# Designing a nanobody against translation initiation factor IF-2

The target is translation initiation factor IF-2 from Cyanobacteriota, possibly a single domain of it: MGFANLSIAEVAADYDTSVTEVFQICDRLGIPYKNPQTRLALEDAKAIISEIMAHRPDSGTNHQEDLFSENQNSAS

The starting nanobody, numbered sequentially like the target, is: QVQLVESGGGVVQTGDSLMLSCTVSGHTSSVKLAGWFRQTPRKQREFVAAILLIIDKTIYGNSVKGRFTVSRDNAKNMVYLRMNSLKPEDTAVYFCAVGLRISRKMSPEEKYDYWGQGTQVTVSS

Co-folded model of the target and the binder:
Amino acid sequence: MGFANLSIAEVAADYDTSVTEVFQICDRLGIPYKNPQTRLALEDAKAIISEIMAHRPDSGTNHQEDLFSENQNSAS
Amino acid sequence: QVQLVESGGGVVQTGDSLMLSCTVSGHTSSVKLAGWFRQTPRKQREFVAAILLIIDKTIYGNSVKGRFTVSRDNAKNMVYLRMNSLKPEDTAVYFCAVGLRISRKMSPEEKYDYWGQGTQVTVSS
């Protein structure tokens, strides 16, 4: 589980980012692509996804950080 | 669709270890996120642990850090929670949950699209 036939467009959609950001990551990591439909080898997909998640303050599951953010909305 | 079945709950003593399992079936290739939550009668559902399944990144609630370990076996479609040094305050119904997308804007529980039925863990003094 956790792997589907991943194109650049699918990584962008599934990880809530843009195709442009994924292209930039590919350029930094030396991963070749032609267009958003370019399919990624598993190891390339892992590297790209790791880069996407490393730049997020909440990697999607830090409920304590989310709770603090919601409290700020109500008070400040 | 995705279906989840938890197992491994039971009654144990303070200081014991226990491993919970979550069997994931259906459209498992779409699952990106797996997590564990727990519920007691007097409190809101509490986040326990989560794992990003492709990159194997783990996240833990503060009350369980250092004692609990989340892991997975992608080939077997299994998610695990190993619970060490159990305390009476760990007594709860434990739920497995999975998400198909990683959203930046959703609340913590809204990131999980499918939930199991729960398994009871009781830690006696």

All structures here are models, and computation rather than measurement decides whether a mutation strengthens, weakens or maintains binding.

## Threonine 28 to serine, isoleucine 54 to histidine

The binder's Thr28 touches target Met1 and shares a backbone hydrogen bond with Gly2, while its Ile54 rests on target Phe3, Lys46 and Ile49. What happens with serine and histidine in their places?

Predicted binding is weaker, with no reliable pose, so the starting sequence remains the working design. Polar histidine may suit that largely hydrophobic patch poorly, though the serine could also contribute.

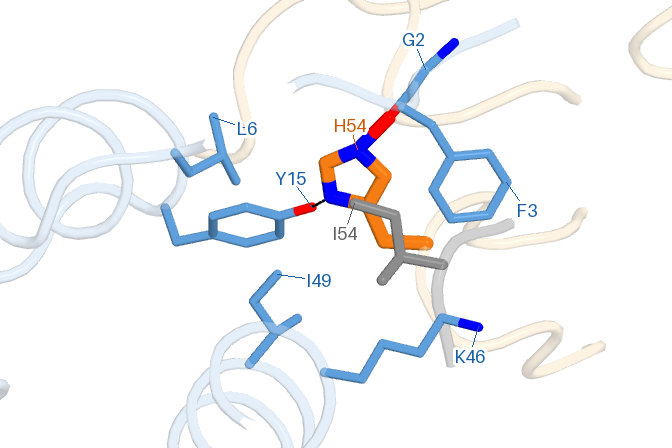
Isoleucine 54 to histidine near target Phe3, Lys46 and Ile49, with the old side chain gray, the new one orange and target residues blue. These views use one predicted model apiece and draw its polar contacts as dashes; the description keeps to bonds found in a majority of the models.

## Serine 29 to tyrosine, lysine 32 to arginine, leucine 53 to phenylalanine

Binder Ser29 touches target Ala4, and binder Leu53 touches Met1. The binder's Lys32 lies against target Tyr15 and forms a salt bridge with Asp14. How do larger residues fare at all three?

The predicted effect is negative, and the model cannot place the binder with confidence. Arginine preserves the charge, so added bulk is a plausible cause.

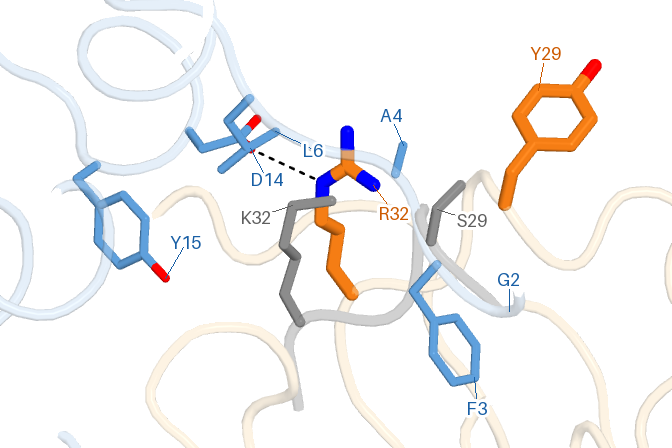
Lysine 32 to arginine and serine 29 to tyrosine, with target Ala4, Asp14 and Tyr15.

## Isoleucine 102 to leucine, serine 103 to asparagine

In the binder's CDR3 loop, Ile102 hydrogen-bonds backbone to backbone with target Asp14 and sits against Tyr15 and Met53. Its neighbor Ser103 grazes target Asp16. What do leucine and asparagine do here?

They weaken predicted binding and leave the pose uncertain. Leucine matches isoleucine in size but branches farther from the backbone, which may matter, though this trial cannot separate it from the asparagine.

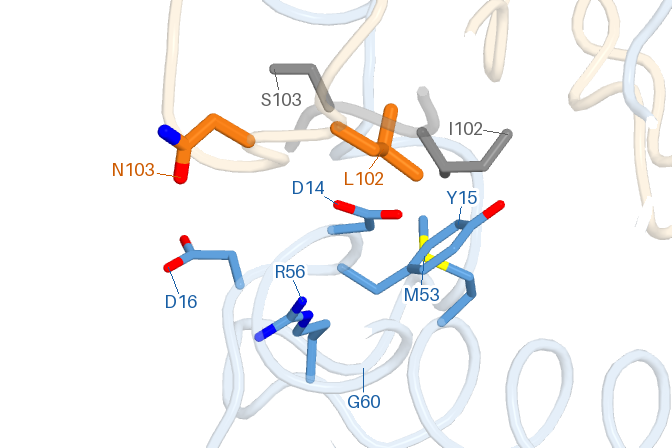
Isoleucine 102 to leucine and serine 103 to asparagine, with target Asp14, Tyr15, Asp16 and Met53.

## Tyrosine 112 to leucine

The binder's Tyr112 only brushes target His63. Does replacing its ring with leucine matter?

Predicted binding is about the same, and the working design stays. The pose shifts, bringing Leu112 against target Phe68. Binder Ser103 gains a hydrogen bond to target Asp16, while binder Arg104 loses one there and Ile55 leaves target Met53. These exchanges may roughly cancel.

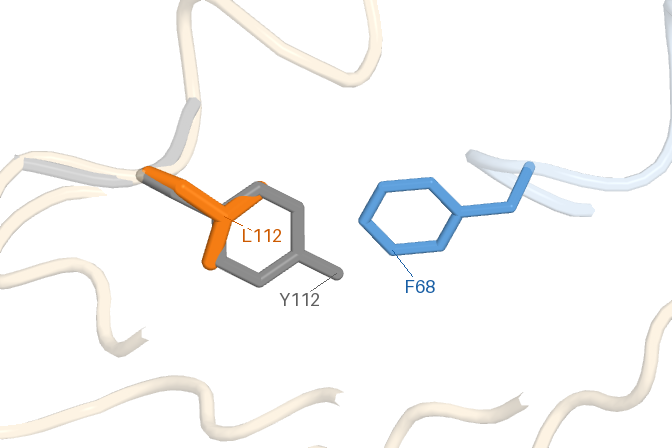
Tyrosine 112 to leucine beside target Phe68, with the old binder laid onto the new pose.

## Arginine 101 to histidine, tyrosine 112 to glycine

Binder Arg101 donates a hydrogen bond to the backbone of target Ala13, and binder Tyr112 skims His63. What follows from shortening the first and removing the second's side chain?

Predicted binding weakens, and no dependable pose emerges. Histidine lacks arginine's reach and most of its charge, while glycine may loosen the loop. Either could be responsible.

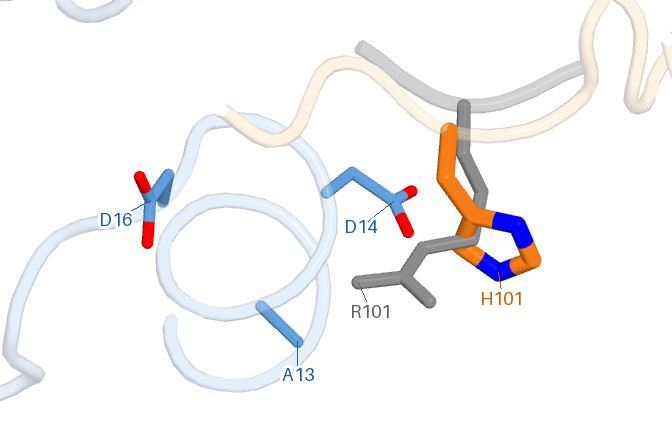
Arginine 101 to histidine, with target Ala13, Asp14 and Asp16.

## Threonine 28 to aspartate, leucine 52 to phenylalanine, isoleucine 54 to phenylalanine

The binder's Thr28 meets target Met1 and Gly2, its Leu52 meets Met53, and its Ile54 meets Phe3, Lys46 and Ile49. How does this trial of one acid and two rings turn out?

Its predicted effect is negative, and the complex is poorly defined. Phenylalanine keeps the CDR2 loop hydrophobic, but two rings may crowd it against the target's helix. The aspartate's share is unknown.

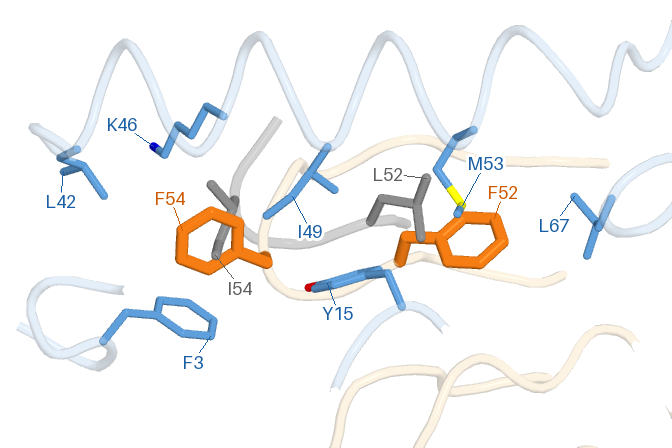
Isoleucine 54 to phenylalanine and leucine 52 to phenylalanine, with target Phe3, Lys46, Ile49 and Met53.

## Isoleucine 54 to valine, isoleucine 55 to arginine

Binder Ile54 covers target Phe3, Lys46 and Ile49, and binder Ile55 continues along Ile49, Ser50 and Met53. What comes of trimming one and charging the other?

The result is weaker predicted binding, without a trustworthy pose. Valine offers less surface, and arginine brings a charge to a mostly nonpolar stretch, so both may erode the packing.

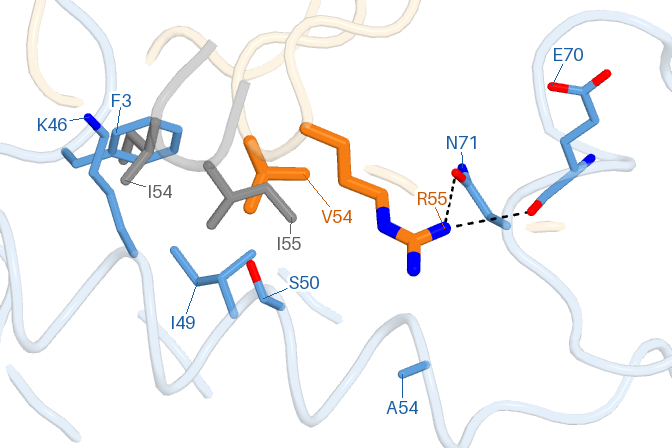
Isoleucine 54 to valine and isoleucine 55 to arginine, with target Phe3, Lys46, Ile49 and Ser50.

## Proline 108 to tyrosine

The binder's Pro108 makes only glancing contact with target Glu70. What does a large aromatic residue do there?

On its own it makes predicted binding weaker and the binder's placement unclear. So faint an original contact does not explain the result.

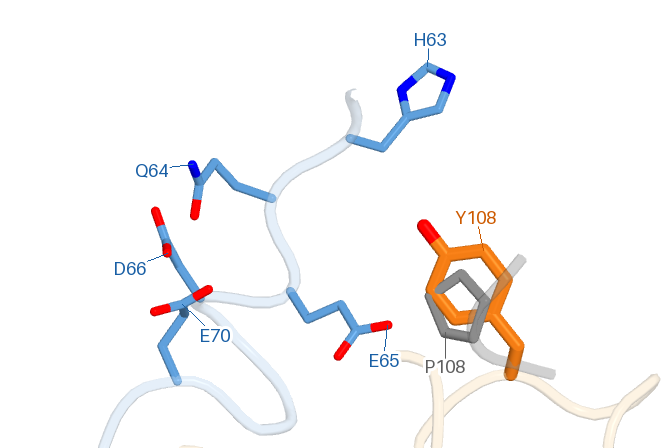
Proline 108 to tyrosine, with target His63, Asp66 and Glu70.

## Arginine 101 to aspartate, isoleucine 102 to phenylalanine, proline 108 to glycine

Binder Arg101 bonds to target Ala13, binder Ile102 engages Asp14, Tyr15 and Met53, and binder Pro108 grazes Glu70. How does CDR3 respond to an acid, a ring and a glycine?

The predicted effect is negative, and the model settles on no clear pose. Aspartate may be repelled by target Asp14 and Asp16, and phenylalanine may be too large, but neither is tested alone here.

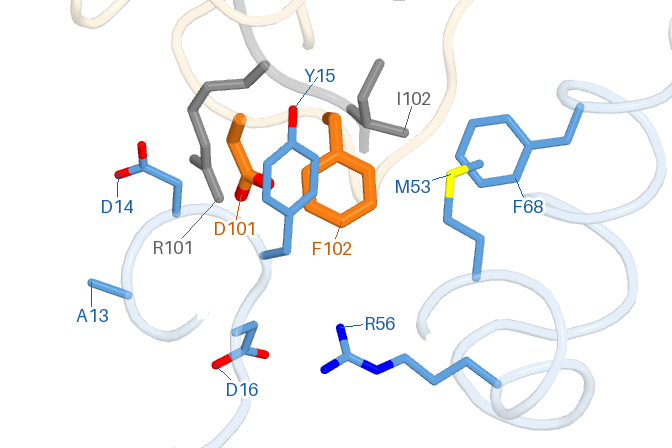
Isoleucine 102 to phenylalanine and arginine 101 to aspartate, with target Asp14, Tyr15, Asp16 and Met53.

## Lysine 32 to tryptophan, isoleucine 54 to methionine, isoleucine 59 to histidine

The binder's Lys32 contacts target Asp14 and Tyr15, and its Ile54 contacts Phe3, Lys46 and Ile49. Its Ile59 has no lasting partner on the target. What do these three mutations bring?

Predicted binding comes out weaker, with the pose in doubt. Tryptophan's bulk or methionine's flexibility could disturb the fit, and an indirect effect of the histidine is also possible.

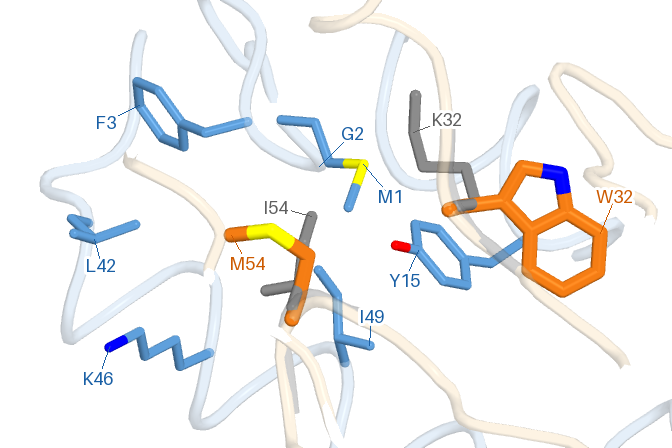
Isoleucine 54 to methionine and lysine 32 to tryptophan near target Phe3, Tyr15 and Ile49, with the variant laid onto the earlier design's pose.

## Serine 29 to glycine, leucine 33 to phenylalanine, isoleucine 54 to lysine

Binder Ser29 touches target Ala4, binder Leu33 makes no steady contact, and binder Ile54 lies on Phe3, Lys46 and Ile49. What is the effect of glycine, phenylalanine and lysine, respectively?

Predicted binding is weaker, and no convincing complex forms. Lysine would put a positive charge among hydrophobic groups and near target Lys46, a plausible but unisolated cause.

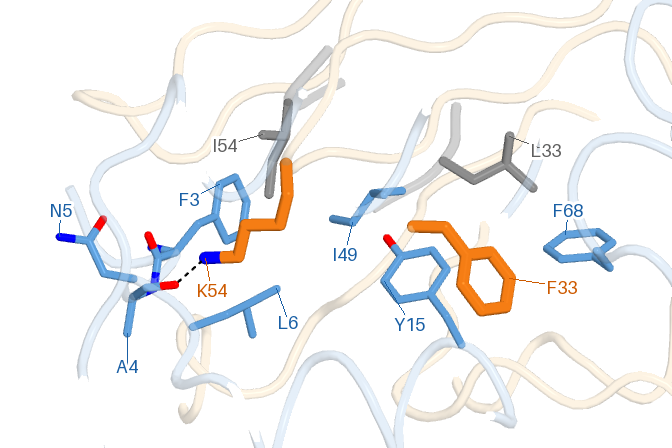
Isoleucine 54 to lysine and leucine 33 to phenylalanine, with target Phe3, Tyr15 and Ile49.

## Isoleucine 102 to valine

The binder's Ile102 bonds to the backbone of target Asp14 and nestles against Tyr15 and Met53. What does removing a single carbon do?

Predicted binding becomes far stronger, and this variant is now the working design. Val102 keeps those contacts and adds a hydrogen bond from its backbone to target Arg56. As the pose shifts, binder Arg101 settles against target Asp14 and binder Ile54 leaves Lys46. The smaller side chain, still branched next to the backbone, probably lets the loop seat better.

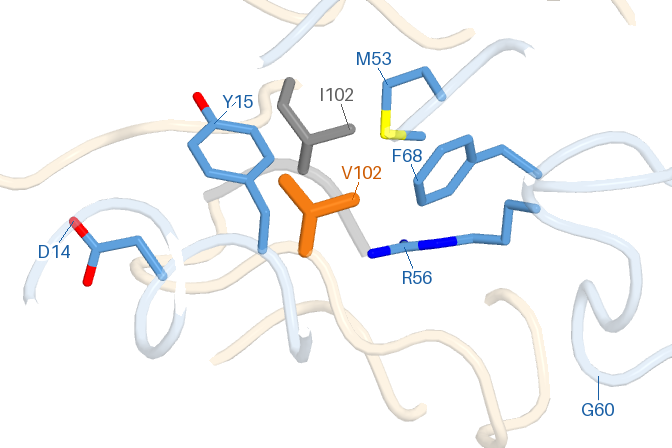
Isoleucine 102 to valine, with target Asp14, Tyr15, Met53 and Arg56.

## Serine 29 to aspartate, leucine 52 to valine

In the working design, binder Ser29 brushes target Gly2 and Ala4, and binder Leu52 leans on Met53. How do aspartate and valine compare?

The predicted effect is positive, and both are carried forward. Asp29 just reaches target Gly2, and Val52 lightly touches Tyr15, Met53 and Phe68. In the shifted pose, binder Ile54 regains target Lys46 and binder Phe47 loses Phe68. A smaller residue at 52 may let CDR2 settle, but the contacts credit neither mutation clearly.

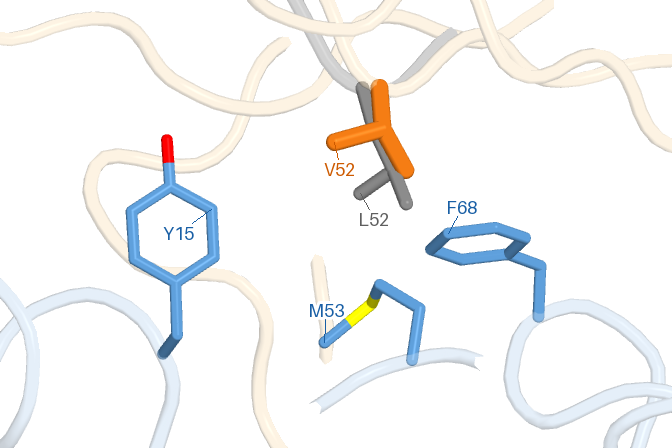
Leucine 52 to valine, with target Tyr15, Met53 and Phe68.

## Arginine 101 to aspartate

Binder Arg101 now bonds to the backbone of target Ala13, rests on Asp14 and forms a salt bridge with Asp16. What happens when its charge alone is the subject of a trial, with aspartate in its place?

Predicted binding is far weaker, so the arginine stays. Asp101 still touches target Asp14 but makes neither the hydrogen bond nor the salt bridge. A short acid beside two target aspartates probably trades attraction for repulsion.

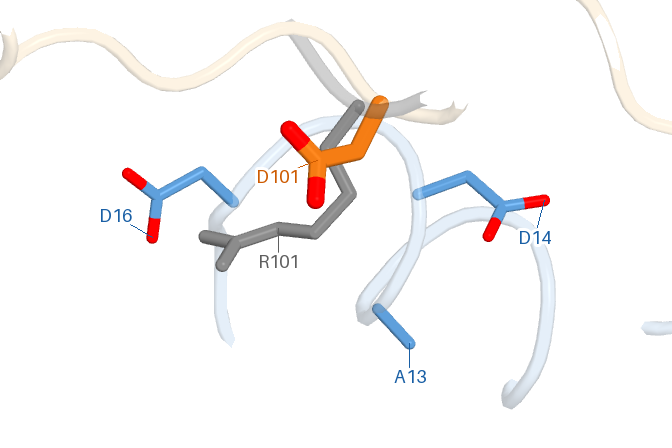
Arginine 101 to aspartate, with target Ala13, Asp14 and Asp16.

## Arginine 101 to methionine, serine 103 to valine, arginine 104 to lysine

The binder's Arg101 engages target Ala13, Asp14 and Asp16, and its Ser103 grazes Asp16, Arg56 and Leu67. Its Arg104 hydrogen-bonds with target Asp16 and lies against the like-charged Arg56. How does a less polar loop fare?

The predicted effect is negative, and the working design stands. Met101 retains only target Asp14, and Val103 barely reaches Asp16. Lys104 picks up Phe68 but loses the bond to Asp16's backbone. The pose also moves, pulling binder Asn77 off target Met1. Losing Arg101's polar contacts likely contributes, as with the aspartate.

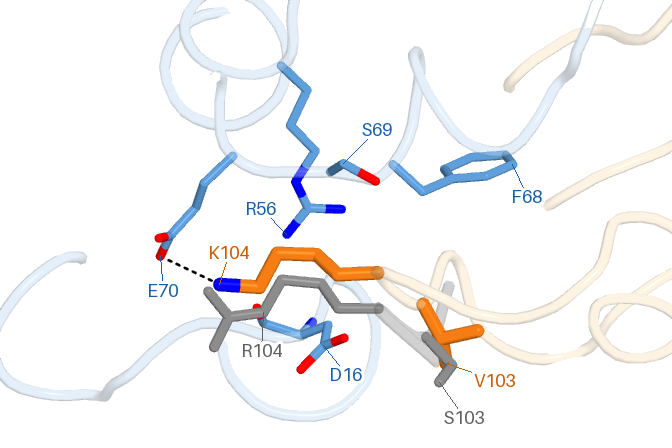
Arginine 104 to lysine and serine 103 to valine, with target Asp16, Arg56 and Phe68.

## Lysine 32 to proline, glycine 99 to alanine, proline 108 to leucine

Binder Lys32 pairs with target Asp14 and touches Tyr15, binder Gly99 has no steady contact, and binder Pro108 now rests on Ser69. What results from moving one proline in, another out, and adding an alanine?

Predicted binding is stronger, and all three join the working design. Pro32 keeps target Tyr15 without the salt bridge, while Ala99 and Leu108 make no lasting contact. In a shifted pose, binder Asp29 forms backbone hydrogen bonds with target Gly2 and Phe3, and binder Leu53 reaches Phe3. Binder Val24 leaves target Met1, and binder Arg104 loses its bonds to Asp16. Proline may shape CDR1 to fit the target's N-terminus, though no mutation is isolated.

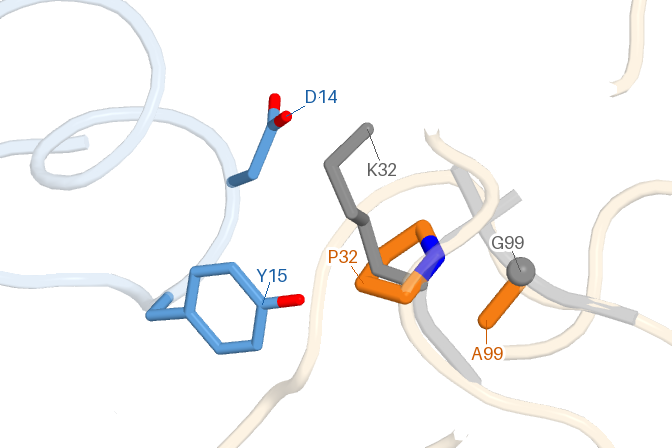
Lysine 32 to proline and glycine 99 to alanine, with target Asp14 and Tyr15 and the old binder laid onto the new pose.

## Serine 30 to arginine, proline 32 to isoleucine, valine 102 to glycine

The binder's Ser30 skims target Phe3, Leu6 and Asp14, and its Pro32 sits on Tyr15. Its Val102 touches target Tyr15 and Met53 and bonds to Asp14 and Arg56. Where do these three mutations lead?

They make predicted binding far weaker and are dropped. Arg30 finds no steady partner, Ile32 touches target Asp14 instead of Tyr15, and Gly102 keeps only a bond to Asp14. The pose shifts, and binder Asp29 and Asn74 lose their backbone bonds to the target's N-terminus. Binder Arg101 gains salt bridges with target Glu10 and Asp14, which apparently cannot offset the lost packing and backbone pairing.

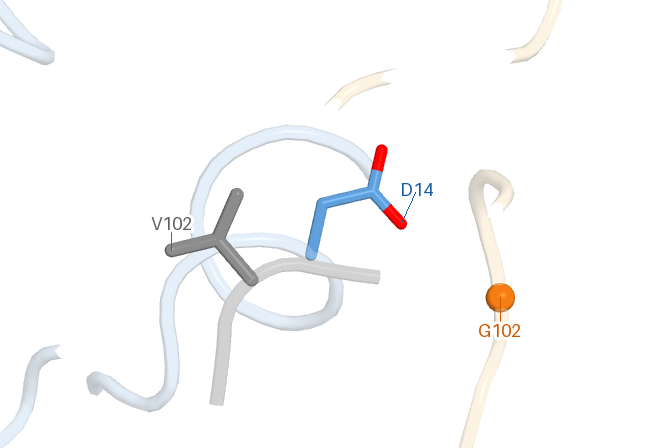
Valine 102 to glycine beside target Asp14, with the old binder laid onto the new pose.

## What the target wants from a binder

The best design carries serine 29 to aspartate, lysine 32 to proline, leucine 52 to valine, glycine 99 to alanine, isoleucine 102 to valine and proline 108 to leucine. Its predicted binding is far stronger than at the start, and its interface is modelled with confidence.

Its sequence is: QVQLVESGGGVVQTGDSLMLSCTVSGHTDSVPLAGWFRQTPRKQREFVAAIVLIIDKTIYGNSVKGRFTVSRDNAKNMVYLRMNSLKPEDTAVYFCAVALRVSRKMSLEEKYDYWGQGTQVTVSS

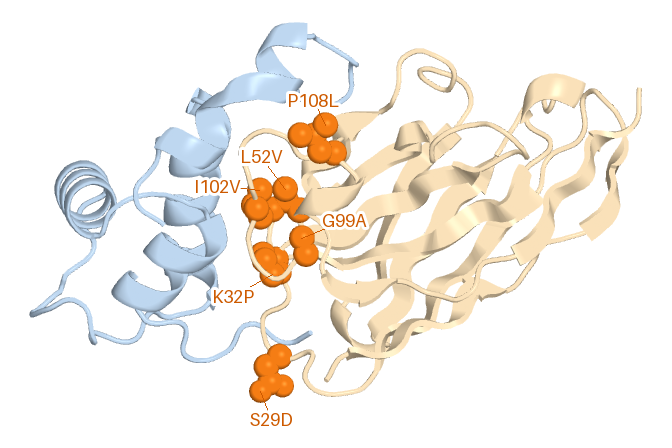
The whole final complex, with the target pale blue, the binder pale orange and side chains that differ from the start as orange spheres.

The predictions favor a small, branched hydrophobic residue at binder position 102, against target Tyr15 and Met53, with its backbone bonded to Asp14 and Arg56. Valine is the only single mutation to improve predicted binding, while variants containing leucine, phenylalanine or glycine all fare worse. Next door, they favor arginine at 101, beside target Asp14 and Asp16, and disfavor an acid.

They also favor keeping binder Ile54 and Ile55 on the hydrophobic surface around target Phe3, Ile49 and Met53. Every variant that changes Ile54 has weaker predicted binding, although each carries other mutations too. At the target's N-terminus, the preferred arrangement has binder Asp29 paired with the backbone of Gly2 and Phe3, and binder Leu53, Asn74 and Asn77 around Met1. Compact residues, proline at binder position 32 and valine at 52, accompany the other gains.

The predictions argue against large aromatic residues in these loops, positive charges at binder positions 54 and 55, and salt bridges gained at the expense of close packing and backbone hydrogen bonds.